Mutations in a minibinder against TniB

A leucine on a strand of TniB, a protein from Rhodobacterales, lies where both helices and a strand of an 80-residue minibinder meet the target. All structures and binding outcomes here are computed, and none comes from an assay.

Target sequence: MTHQAAPPENARHPNSSIAPSGSGKSTAIQRLLRKHPDAEFLSPDRLEADVASFLIPSPATLKSVGLACLSGLGYPLRRERTAMMIWDLVQTHLRSRRVLFLHLDEVQDLHVNRAASERQAVVNTLKSVMQNATWPVGLILSGTTPLKDLVNLDPQLSRRLLPIELAPISAVAHGREIATVLARYAARSELPLASNLAENSDFISRLIHAGADELGLVIETVVAGIEEALLSRATELDADVFRRAFERRAGVPDALNPFVADDWQAIDARLLMQAGDEFAPASGPQTRVR

Starting binder: MRRRKYSKRRATVYVPNEDGEYVETTLTPAEVAERFRRAHESDEPIPPPILMVTDLELEVFEEVLDAILSFILEAAREER

Here is the predicted structure of the unmutated complex.
């Protein structure tokens, strides 16, 4: 296995799996919550907000979740701090911004891949946020994992907790809905679909798989395909456009591309998209000098 | 306080039964909001419904979110 030379320091700024607050990337749940007419969501040009919405990093630690929240509240840290100090600062800035609800999205990384004691420490910290004596903050939790065990940990939390489960999607159960999403996004961009693309169950299955069975990532994949078609001046949106868009995002050959590989079901699309983000050069396809 | 007309379409939710176990059911947006309101007003903690995005019928889910967010934001503002 070849070792890469030290990456250039001008590579893309933080390539962690944590989406920074205000990154311009939104999940389906964040988009639905932001539609509420009476809720002001945190943004860089507001001093106060009713809701602050953040993606949970993957993998999540007590410290990394707190750092993501602080960064999204506009207070990225410059010095090392303990997790306890980080979460004290989170609570302080939730109060100063008068945040009523903290939305933590993609909570599956908090729950699924952790030792039980570490999971309990995160839960206890979230409970302290909700039980803060000066400024209690409610929680909106959303993700692809069953949430019943989280909501049953402390009955006192029930009054301030809104749990939302996002079931994985599949072509069998949701193929028609995904085809409708594809057609709507293409129509908004004035791109015709190739004949029968939305009715092609094999293509729809590959699209869902390329989005790791998650609605938000499927939508991102659709948008990436549309962007590729526009950049290449394609006359229609077809499977080859999606193949090229995935190659550009993930940096993988056809054998690892869900839109063309014969063995596409074995491809871990989430892992490939994460790896592509972490190792993508700033402007080139390969490691380059300067 | 904002007044809304809610559809009679049903959303999938998990609600606790008498034994505290979550069971799948379908409720209208008004019924989901009423369960949240009862849980908020209760002296005893009552586990909240878990909202499900299982069928991608986002319009009814938006109505459920709207009803619930309106209530919980108002309750939180009153507590302050």
């Amino acid at each position: 296995m070849t070792h890469q030379a030290a990456p250039p320091e001008n590579a893309r700024h933080p390539n962690s799996s944590i989406a920074p607050s205000g990154s311009g990337k939104s999940t389906a749940i964040q988009r639905l919550l932001r539609k509420h007419p009476d809720a002001e969501f945190l943004s860089p040009d507001r001093l106060e907000a009713d809701v602050a919405s953040f993606l949970i990093p993957s993998p999540a630690t007590l410290k990394s979740v707190g750092l993501a929240c602080l960064s999204g509240l506009g207070y990225p840290l410059r010095r090392e701090r303990t997790a306890m100090m980080i979460w004290d600062l989170v609570q302080t800035h939730l109060r100063s911004r008068r945040v009523l609800f903290l939305h933590l999205d993609e909570v599956q990384d908090l729950h699924v891949n952790r030792a039980a004691s570490e999971r309990q420490a995160v839960v206890n910290t979230l409970k302290s946020v909700m039980q803060n004596a000066t400024w209690p903050v409610g929680l909106i939790l959303s993700g692809t994992t069953p949430l019943k065990d989280l909501v049953n940990l402390d009955p006192q939390l029930s009054r301030r907790l809104l749990p939302i489960e996002l079931a994985p999607i599949s072509a069998v159960a949701h193929g028609r809905e995904i085809a409708t999403v594809l057609a709507r996004y293409a129509a908004r961009s004035e791109l015709p679909l190739a004949s029968n693309l939305a009715e092609n169950s094999d293509f729809i299955s590959r699209l869902i798989h390329a989005g790791a069975d998650e609605l938000g990532l499927v939508i991102e994949t659709v948008v990436a395909g549309i962007e590729e078609a526009l950049l290449s001046r394609a006359t229609e949106l077809d499977a080859d456009v999606f193949r090229r868009a995935f190659e550009r995002r993930a940096g993988v050959p056809d054998a690892l591309n869900p839109f063309v590989a014969d063995d596409w079901q074995a491809i871990d699309a989430r892992l490939l998209m994460q790896a592509g983000d972490e190792f993508a050069p700033a402007s080139g396809p390969q490691t380059r000098v300067r | 306080m904002r007044r809304r007309k809610y559809s009679k379409r049903r959303a999938t939710v998990y609600v606790p039964n008498e034994d505290g176990e979550y069971v799948e059911t379908t409720l209208t947006p008004a019924e989901v909001a009423e369960r949240f309101r009862r849980a908020h007003e209760s002296d005893e903690p009552i586990p909240p419904p878990i909202l499900m995005v299982t069928d991608l019928e986002l319009e009814v889910f938006e109505e459920v979110l709207d009803a619930i967010l309106s209530f919980i934001l108002e309750a939180a503002r009153e507590e302050r």

That leucine is target Leu162. The binder's third strand pairs with the target backbone just beyond it, while its second helix lies across target Leu32, Leu33, His36 and Phe101. Each design is made from and compared with the working design, the best so far, which at first is the starting binder.

Binder Pro45 sits in a loop against target Pro155 and Gln156. Should p.Pro45Ser take priority when choosing which binders to make?

Result: No particular reason; predicted binding is about the same, and the mutation is not kept. Serine only grazes target Pro155, and binder Ile50 loses contact with target Glu165. The proline's packing seems to contribute little.

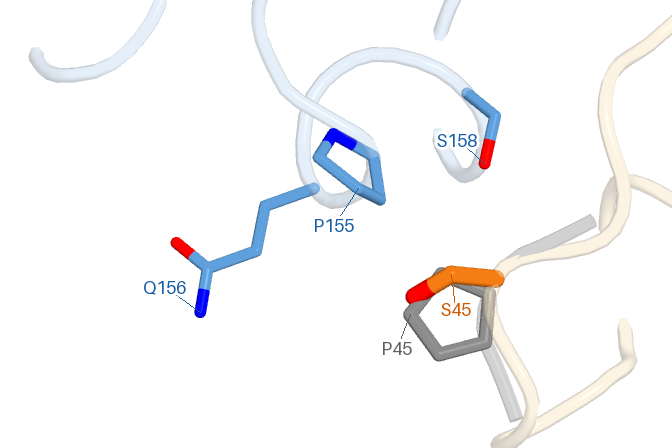
The site of p.Pro45Ser, with the old side chain in gray, the new one in orange, and target Pro155, Gln156 and Ser158 in blue. Each close-up shows one of several predicted models, with close polar atoms joined by dashes; the discussion ignores those that don't recur across predictions.

Binder loop residue Pro48 rests on target Ser158 and Pro163, and Leu69, in the second helix, on target Leu33 and His36. Does p.Pro48Met with p.Leu69Asn push predicted affinity up or down?

Result: Far down, and both are dropped. No reliable bound arrangement emerges, so the new contacts are unknown. Losing proline may loosen the loop, and asparagine may suit a hydrophobic patch poorly, but their effects cannot be separated.

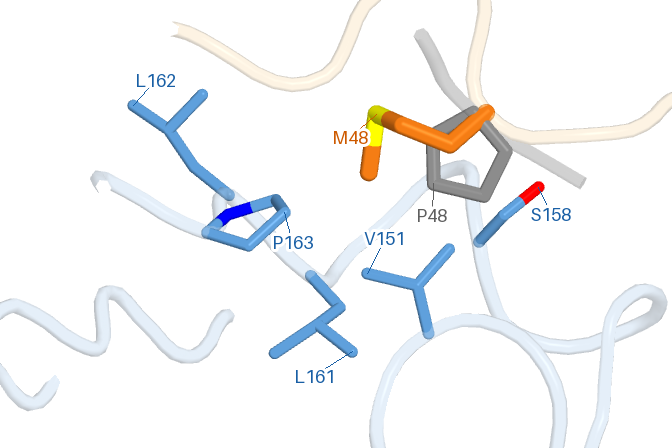
The site of p.Pro48Met, with target Val151, Ser158, Leu161, Leu162 and Pro163.

In the binder's second helix, Glu62 touches target Leu32 and forms a salt bridge with Lys35. Binder Arg77 pairs with target Asp50, hydrogen-bonds to the Asp38 backbone and touches Leu100. Is the binder expected to bind better or worse after p.Glu62Met and p.Arg77Asp?

Result: Far worse, by prediction, and neither is kept. The binder cannot be placed with confidence. Aspartate at position 77 could repel target Asp50, though the pair does not isolate that effect.

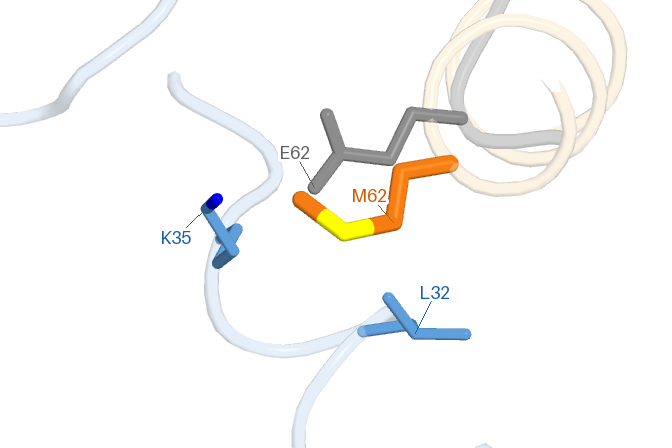
The site of p.Glu62Met, with target Leu32 and Lys35.

Binder Asp55, in the loop after the third strand, only brushes target His174 and Glu177. Does p.Asp55Ala deserve priority?

Result: Yes; predicted binding rises, and the mutation enters the working design. Alanine settles against target Glu177, and binder Glu62 gains a salt bridge with target Arg188. Removing a negative charge beside a glutamate probably relieves repulsion.

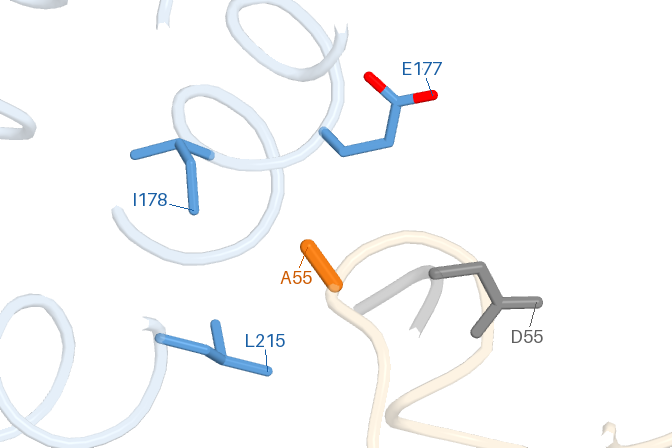
The site of p.Asp55Ala, with the old binder laid onto the new pose beside target Glu177, Ile178 and Leu215.

Binder Val53, in the third strand, makes backbone hydrogen bonds with target Glu165 and Ala167 and touches Leu166. Binder loop residue Leu56 leans on target Glu177. Which way do p.Val53Ala and p.Leu56Gly move computed affinity?

Result: Up, and both are carried forward. Ala53 keeps those strand contacts, while Gly56 hardly reaches target Glu177. Binder Thr54 and Ala55 gain packing against target Ala167 and His174, respectively, though binder Leu58 and Glu62 lose some against target Leu32 and Lys35. Smaller residues may let the loop settle closer, but neither mutation can be credited alone.

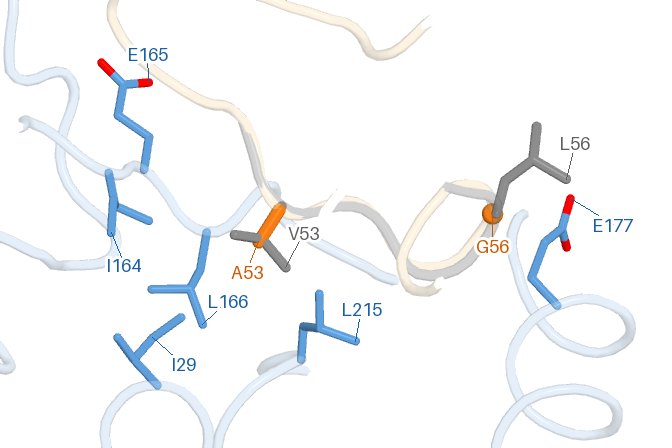
The sites of p.Val53Ala and p.Leu56Gly, with target Glu165, Leu166, Glu177 and their neighbors.

Binder Ile72, in the second helix, lies against target Phe101. Would modelled binding be better or worse after p.Ile72Leu?

Result: Neither; it should be similar, so isoleucine stays. Leucine reaches target Leu162 as well as Phe101, but binder Asp66 and Leu69 lose packing against target His36 and Leu33. The gain and losses may cancel.

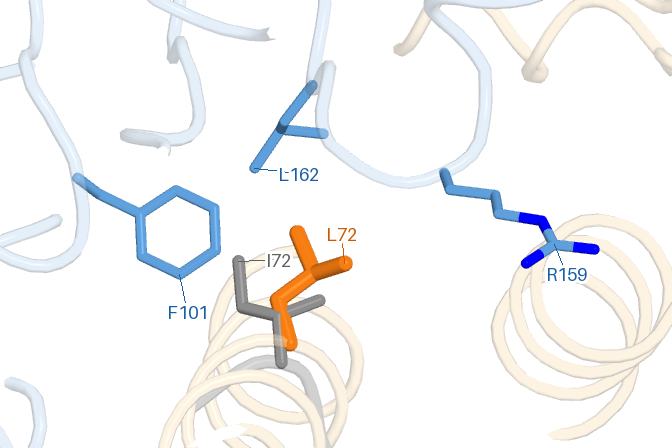
The site of p.Ile72Leu, with target Phe101, Arg159 and Leu162.

Binder loop residue Ile46 hydrogen-bonds through its backbone to target Ser158. Is there reason to prioritize p.Ile46Val?

Result: None in particular; predicted binding is essentially unchanged, and the working design stands. Valine makes the same bond, which presumably does not depend on the missing methyl group.

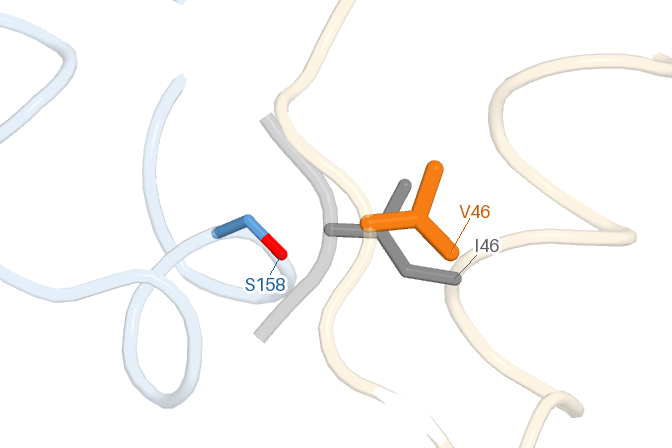
The site of p.Ile46Val, with target Ser158.

Binder Glu62 now touches target Leu32 and forms salt bridges with Lys35 and Arg188. Does p.Glu62Gln send predicted affinity up or down?

Result: Neither direction, it seems, and glutamate stays. Glutamine gives up the salt bridges but lies against target Leu32 and Lys35 and hydrogen-bonds to the Leu32 backbone, which may compensate. The charge looks dispensable, casting more suspicion on p.Arg77Asp in the earlier pair, although methionine at position 62 is untested alone.

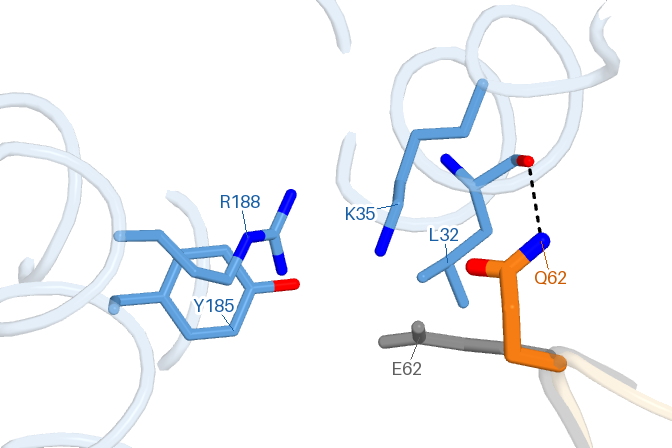
The site of p.Glu62Gln, with target Leu32, Lys35, Tyr185 and Arg188.

Binder Arg4, in a loop, touches target Pro37, while binder Leu69 covers target Leu33 and His36. Is binding predicted to be better or worse with p.Arg4Val and p.Leu69Phe?

Result: About the same, and neither is adopted. Val4 has no lasting target contact. Phe69 keeps leucine's partners and adds target Ala39, Phe41, Val51 and Ile140. Meanwhile binder Glu62 loses its bridge to target Lys35 and binder Asp66 loses contacts with target His36, perhaps offsetting the ring's wider reach.

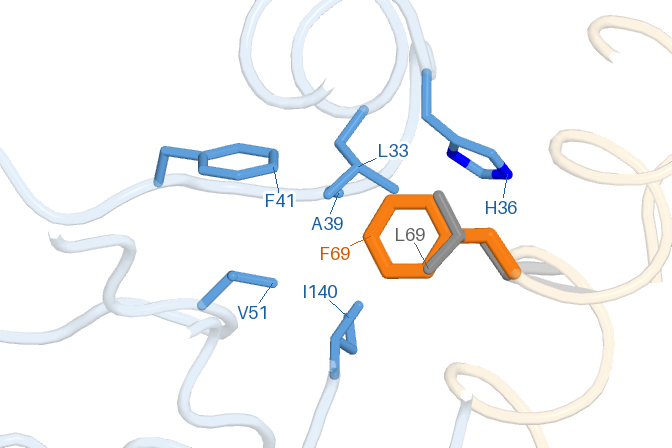
The site of p.Leu69Phe, with target Leu33, His36, Ala39, Phe41, Val51 and Ile140.

Binder Ile68, in the second helix, rests on target Leu162. Should p.Ile68Lys be among the binders made first?

Result: No; predicted binding falls steeply, and the mutation is discarded. Lysine still touches target Leu162, but the binder shifts, and its Glu59 and Leu69 lose packing against target Arg184 and Leu33. The likely cost is placing a charge in hydrophobic surroundings.

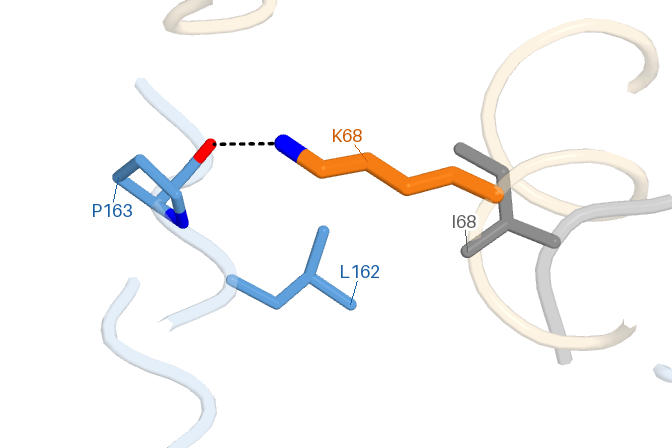
The site of p.Ile68Lys, with target Leu162 and Pro163.

With binder Ile68 still against target Leu162, does p.Ile68Val push computed affinity up or down?

Result: Up, and valine joins the working design. It keeps the contact with target Leu162, which binder Ile72 now also reaches, while binder Ile50 parts from target Glu165. A smaller side chain that remains nonpolar may let the helix fit more snugly.

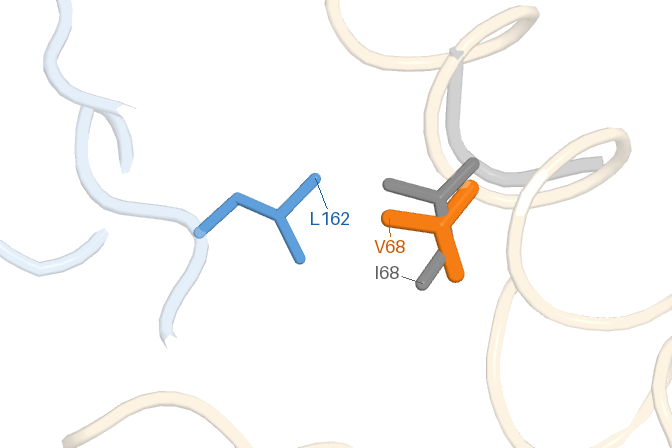
The site of p.Ile68Val, with target Leu162.

Binder Glu59, early in the second helix, lies along target Arg184 and forms a salt bridge with it. Would p.Glu59Ala make predicted binding better or worse?

Result: Neither, apparently, so glutamate remains. Alanine scarcely meets target Arg184. The bridge may be worth little, as is common where water competes for the charges.

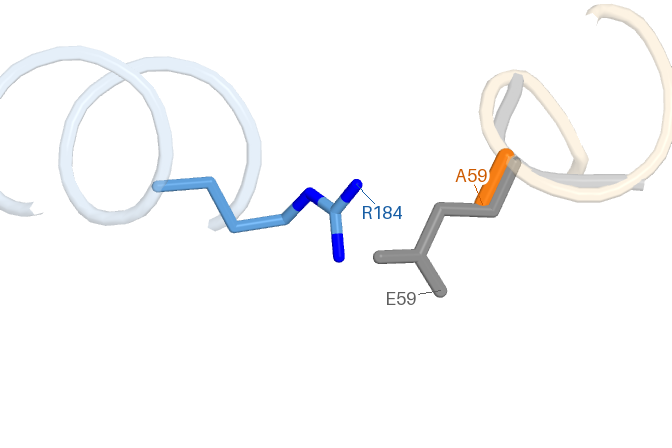
The site of p.Glu59Ala, with target Arg184.

Farther along that helix, binder Leu73 contacts target Ala39 and Phe101. Is p.Leu73Ile worth prioritizing?

Result: Not especially; expected binding is similar, and leucine stays. Isoleucine holds on to target Phe101 and trades Ala39 for Asp50, while binder Asp66 loses its backbone hydrogen bond to target His36. Either isomer seems to cover the aromatic ring adequately.

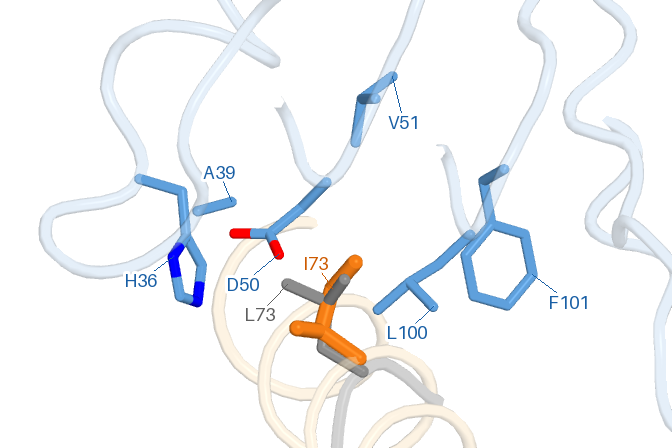
The site of p.Leu73Ile, with target His36, Ala39, Asp50, Phe101 and their neighbors.

Binder Ala53 pairs with the target strand and touches Leu166 there. Binder Leu58, in the second helix, meets target Val181, Leu215 and Ile219. Do p.Ala53Phe and p.Leu58Ile raise or lower modelled affinity?

Result: Neither, it seems, and the pair is set aside. Phe53 keeps the backbone bonds and reaches target Ile29, Leu32, Leu166, Leu215 and Ile219, whereas Ile58 retains only target Val181. The ring may simply take over surface that position 58 gives up, so position 53 need not always be small.

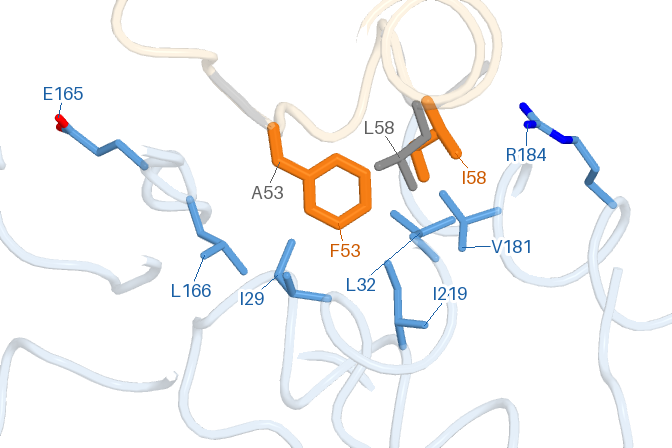
The sites of p.Ala53Phe and p.Leu58Ile, with target Ile29, Leu32, Leu166, Val181, Ile219 and their neighbors.

Binder Leu69 still sits on target Leu33 and His36. Is the working design expected to bind better or worse with p.Leu69Phe alone?

Result: Neither; it should be similar, and leucine is retained. The ring again adds target Ala39, Phe41, Val51 and Ile140. However, binder Asp66 and Ser70 lose backbone hydrogen bonds to target His36, and binder Glu62 its bridge to target Lys35. Making room for the ring appears to cost about what it gains.

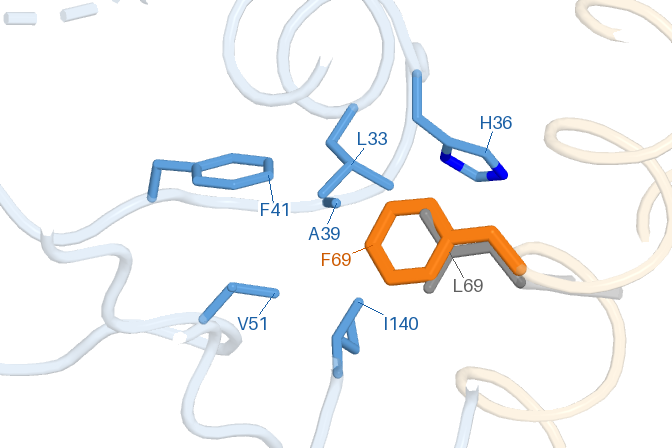
The site of p.Leu69Phe, among target Leu33, His36, Ala39, Phe41, Val51 and Ile140.

In the binder's third strand, Ile50 nestles among target Leu147, Lys148, Val151 and Pro163. Binder Leu51 touches target Leu162 and Ile164 and makes backbone hydrogen bonds with Pro163 and Glu165. Should a design with p.Ile50His and p.Leu51Tyr get priority?

Result: No; predicted binding drops sharply, and both are rejected. His50 leaves isoleucine's partners to touch and hydrogen-bond with target Glu165. Tyr51 keeps only the backbone bond to that residue, and binder Ala53 and Thr54 lose their packing too. Bulkier, more polar side chains probably disturb the strand pairing, though each one's share is unknown.

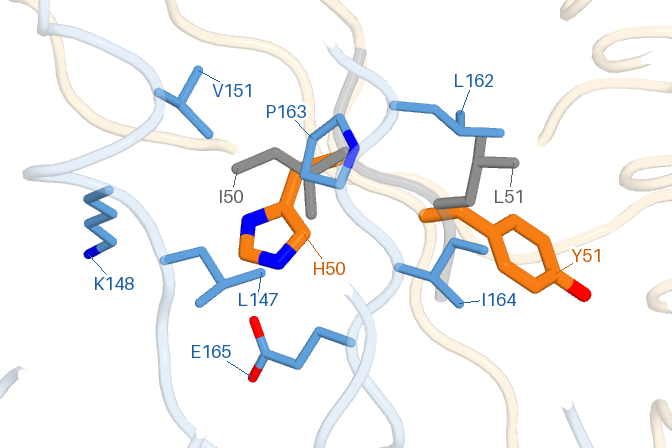
The sites of p.Ile50His and p.Leu51Tyr, with target Leu147, Lys148, Val151 and Leu162 through Glu165.

The best design overall carries p.Val53Ala, p.Asp55Ala, p.Leu56Gly and p.Ile68Val. It is predicted to bind far better than the starting binder, and its interface is modelled with confidence.

Final binder: MRRRKYSKRRATVYVPNEDGEYVETTLTPAEVAERFRRAHESDEPIPPPILMATAGELEVFEEVLDAVLSFILEAAREER

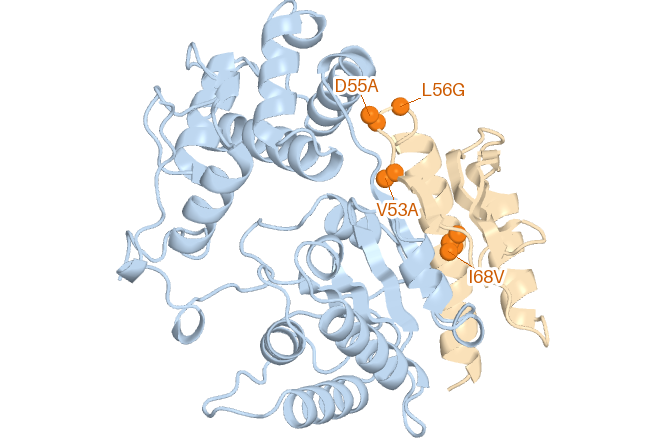
The whole final complex, with the target in pale blue, the binder in pale orange and the side chains that differ from the start as orange spheres.

Against this target, the predictions favor a binder strand whose backbone pairs with target Pro163, Glu165 and Ala167, with aliphatic side chains at binder positions 50 and 51. In the following loop, near target Glu177, they favor a small, uncharged residue at 55, and glycine at 56 together with alanine at 53. The binder's second helix should present a nonpolar face, with valine at 68 against target Leu162 and hydrophobic residues at 69, 72 and 73 toward target Leu33, His36 and Phe101. Extra bulk at 69 brings no predicted gain.

The salt bridges of binder Glu59 and Glu62 each appear optional, while binder Pro48 and Arg77 are prudent to keep. The predictions argue against lysine at binder position 68 and against the pairs Met48 with Asn69, Met62 with Asp77, and His50 with Tyr51.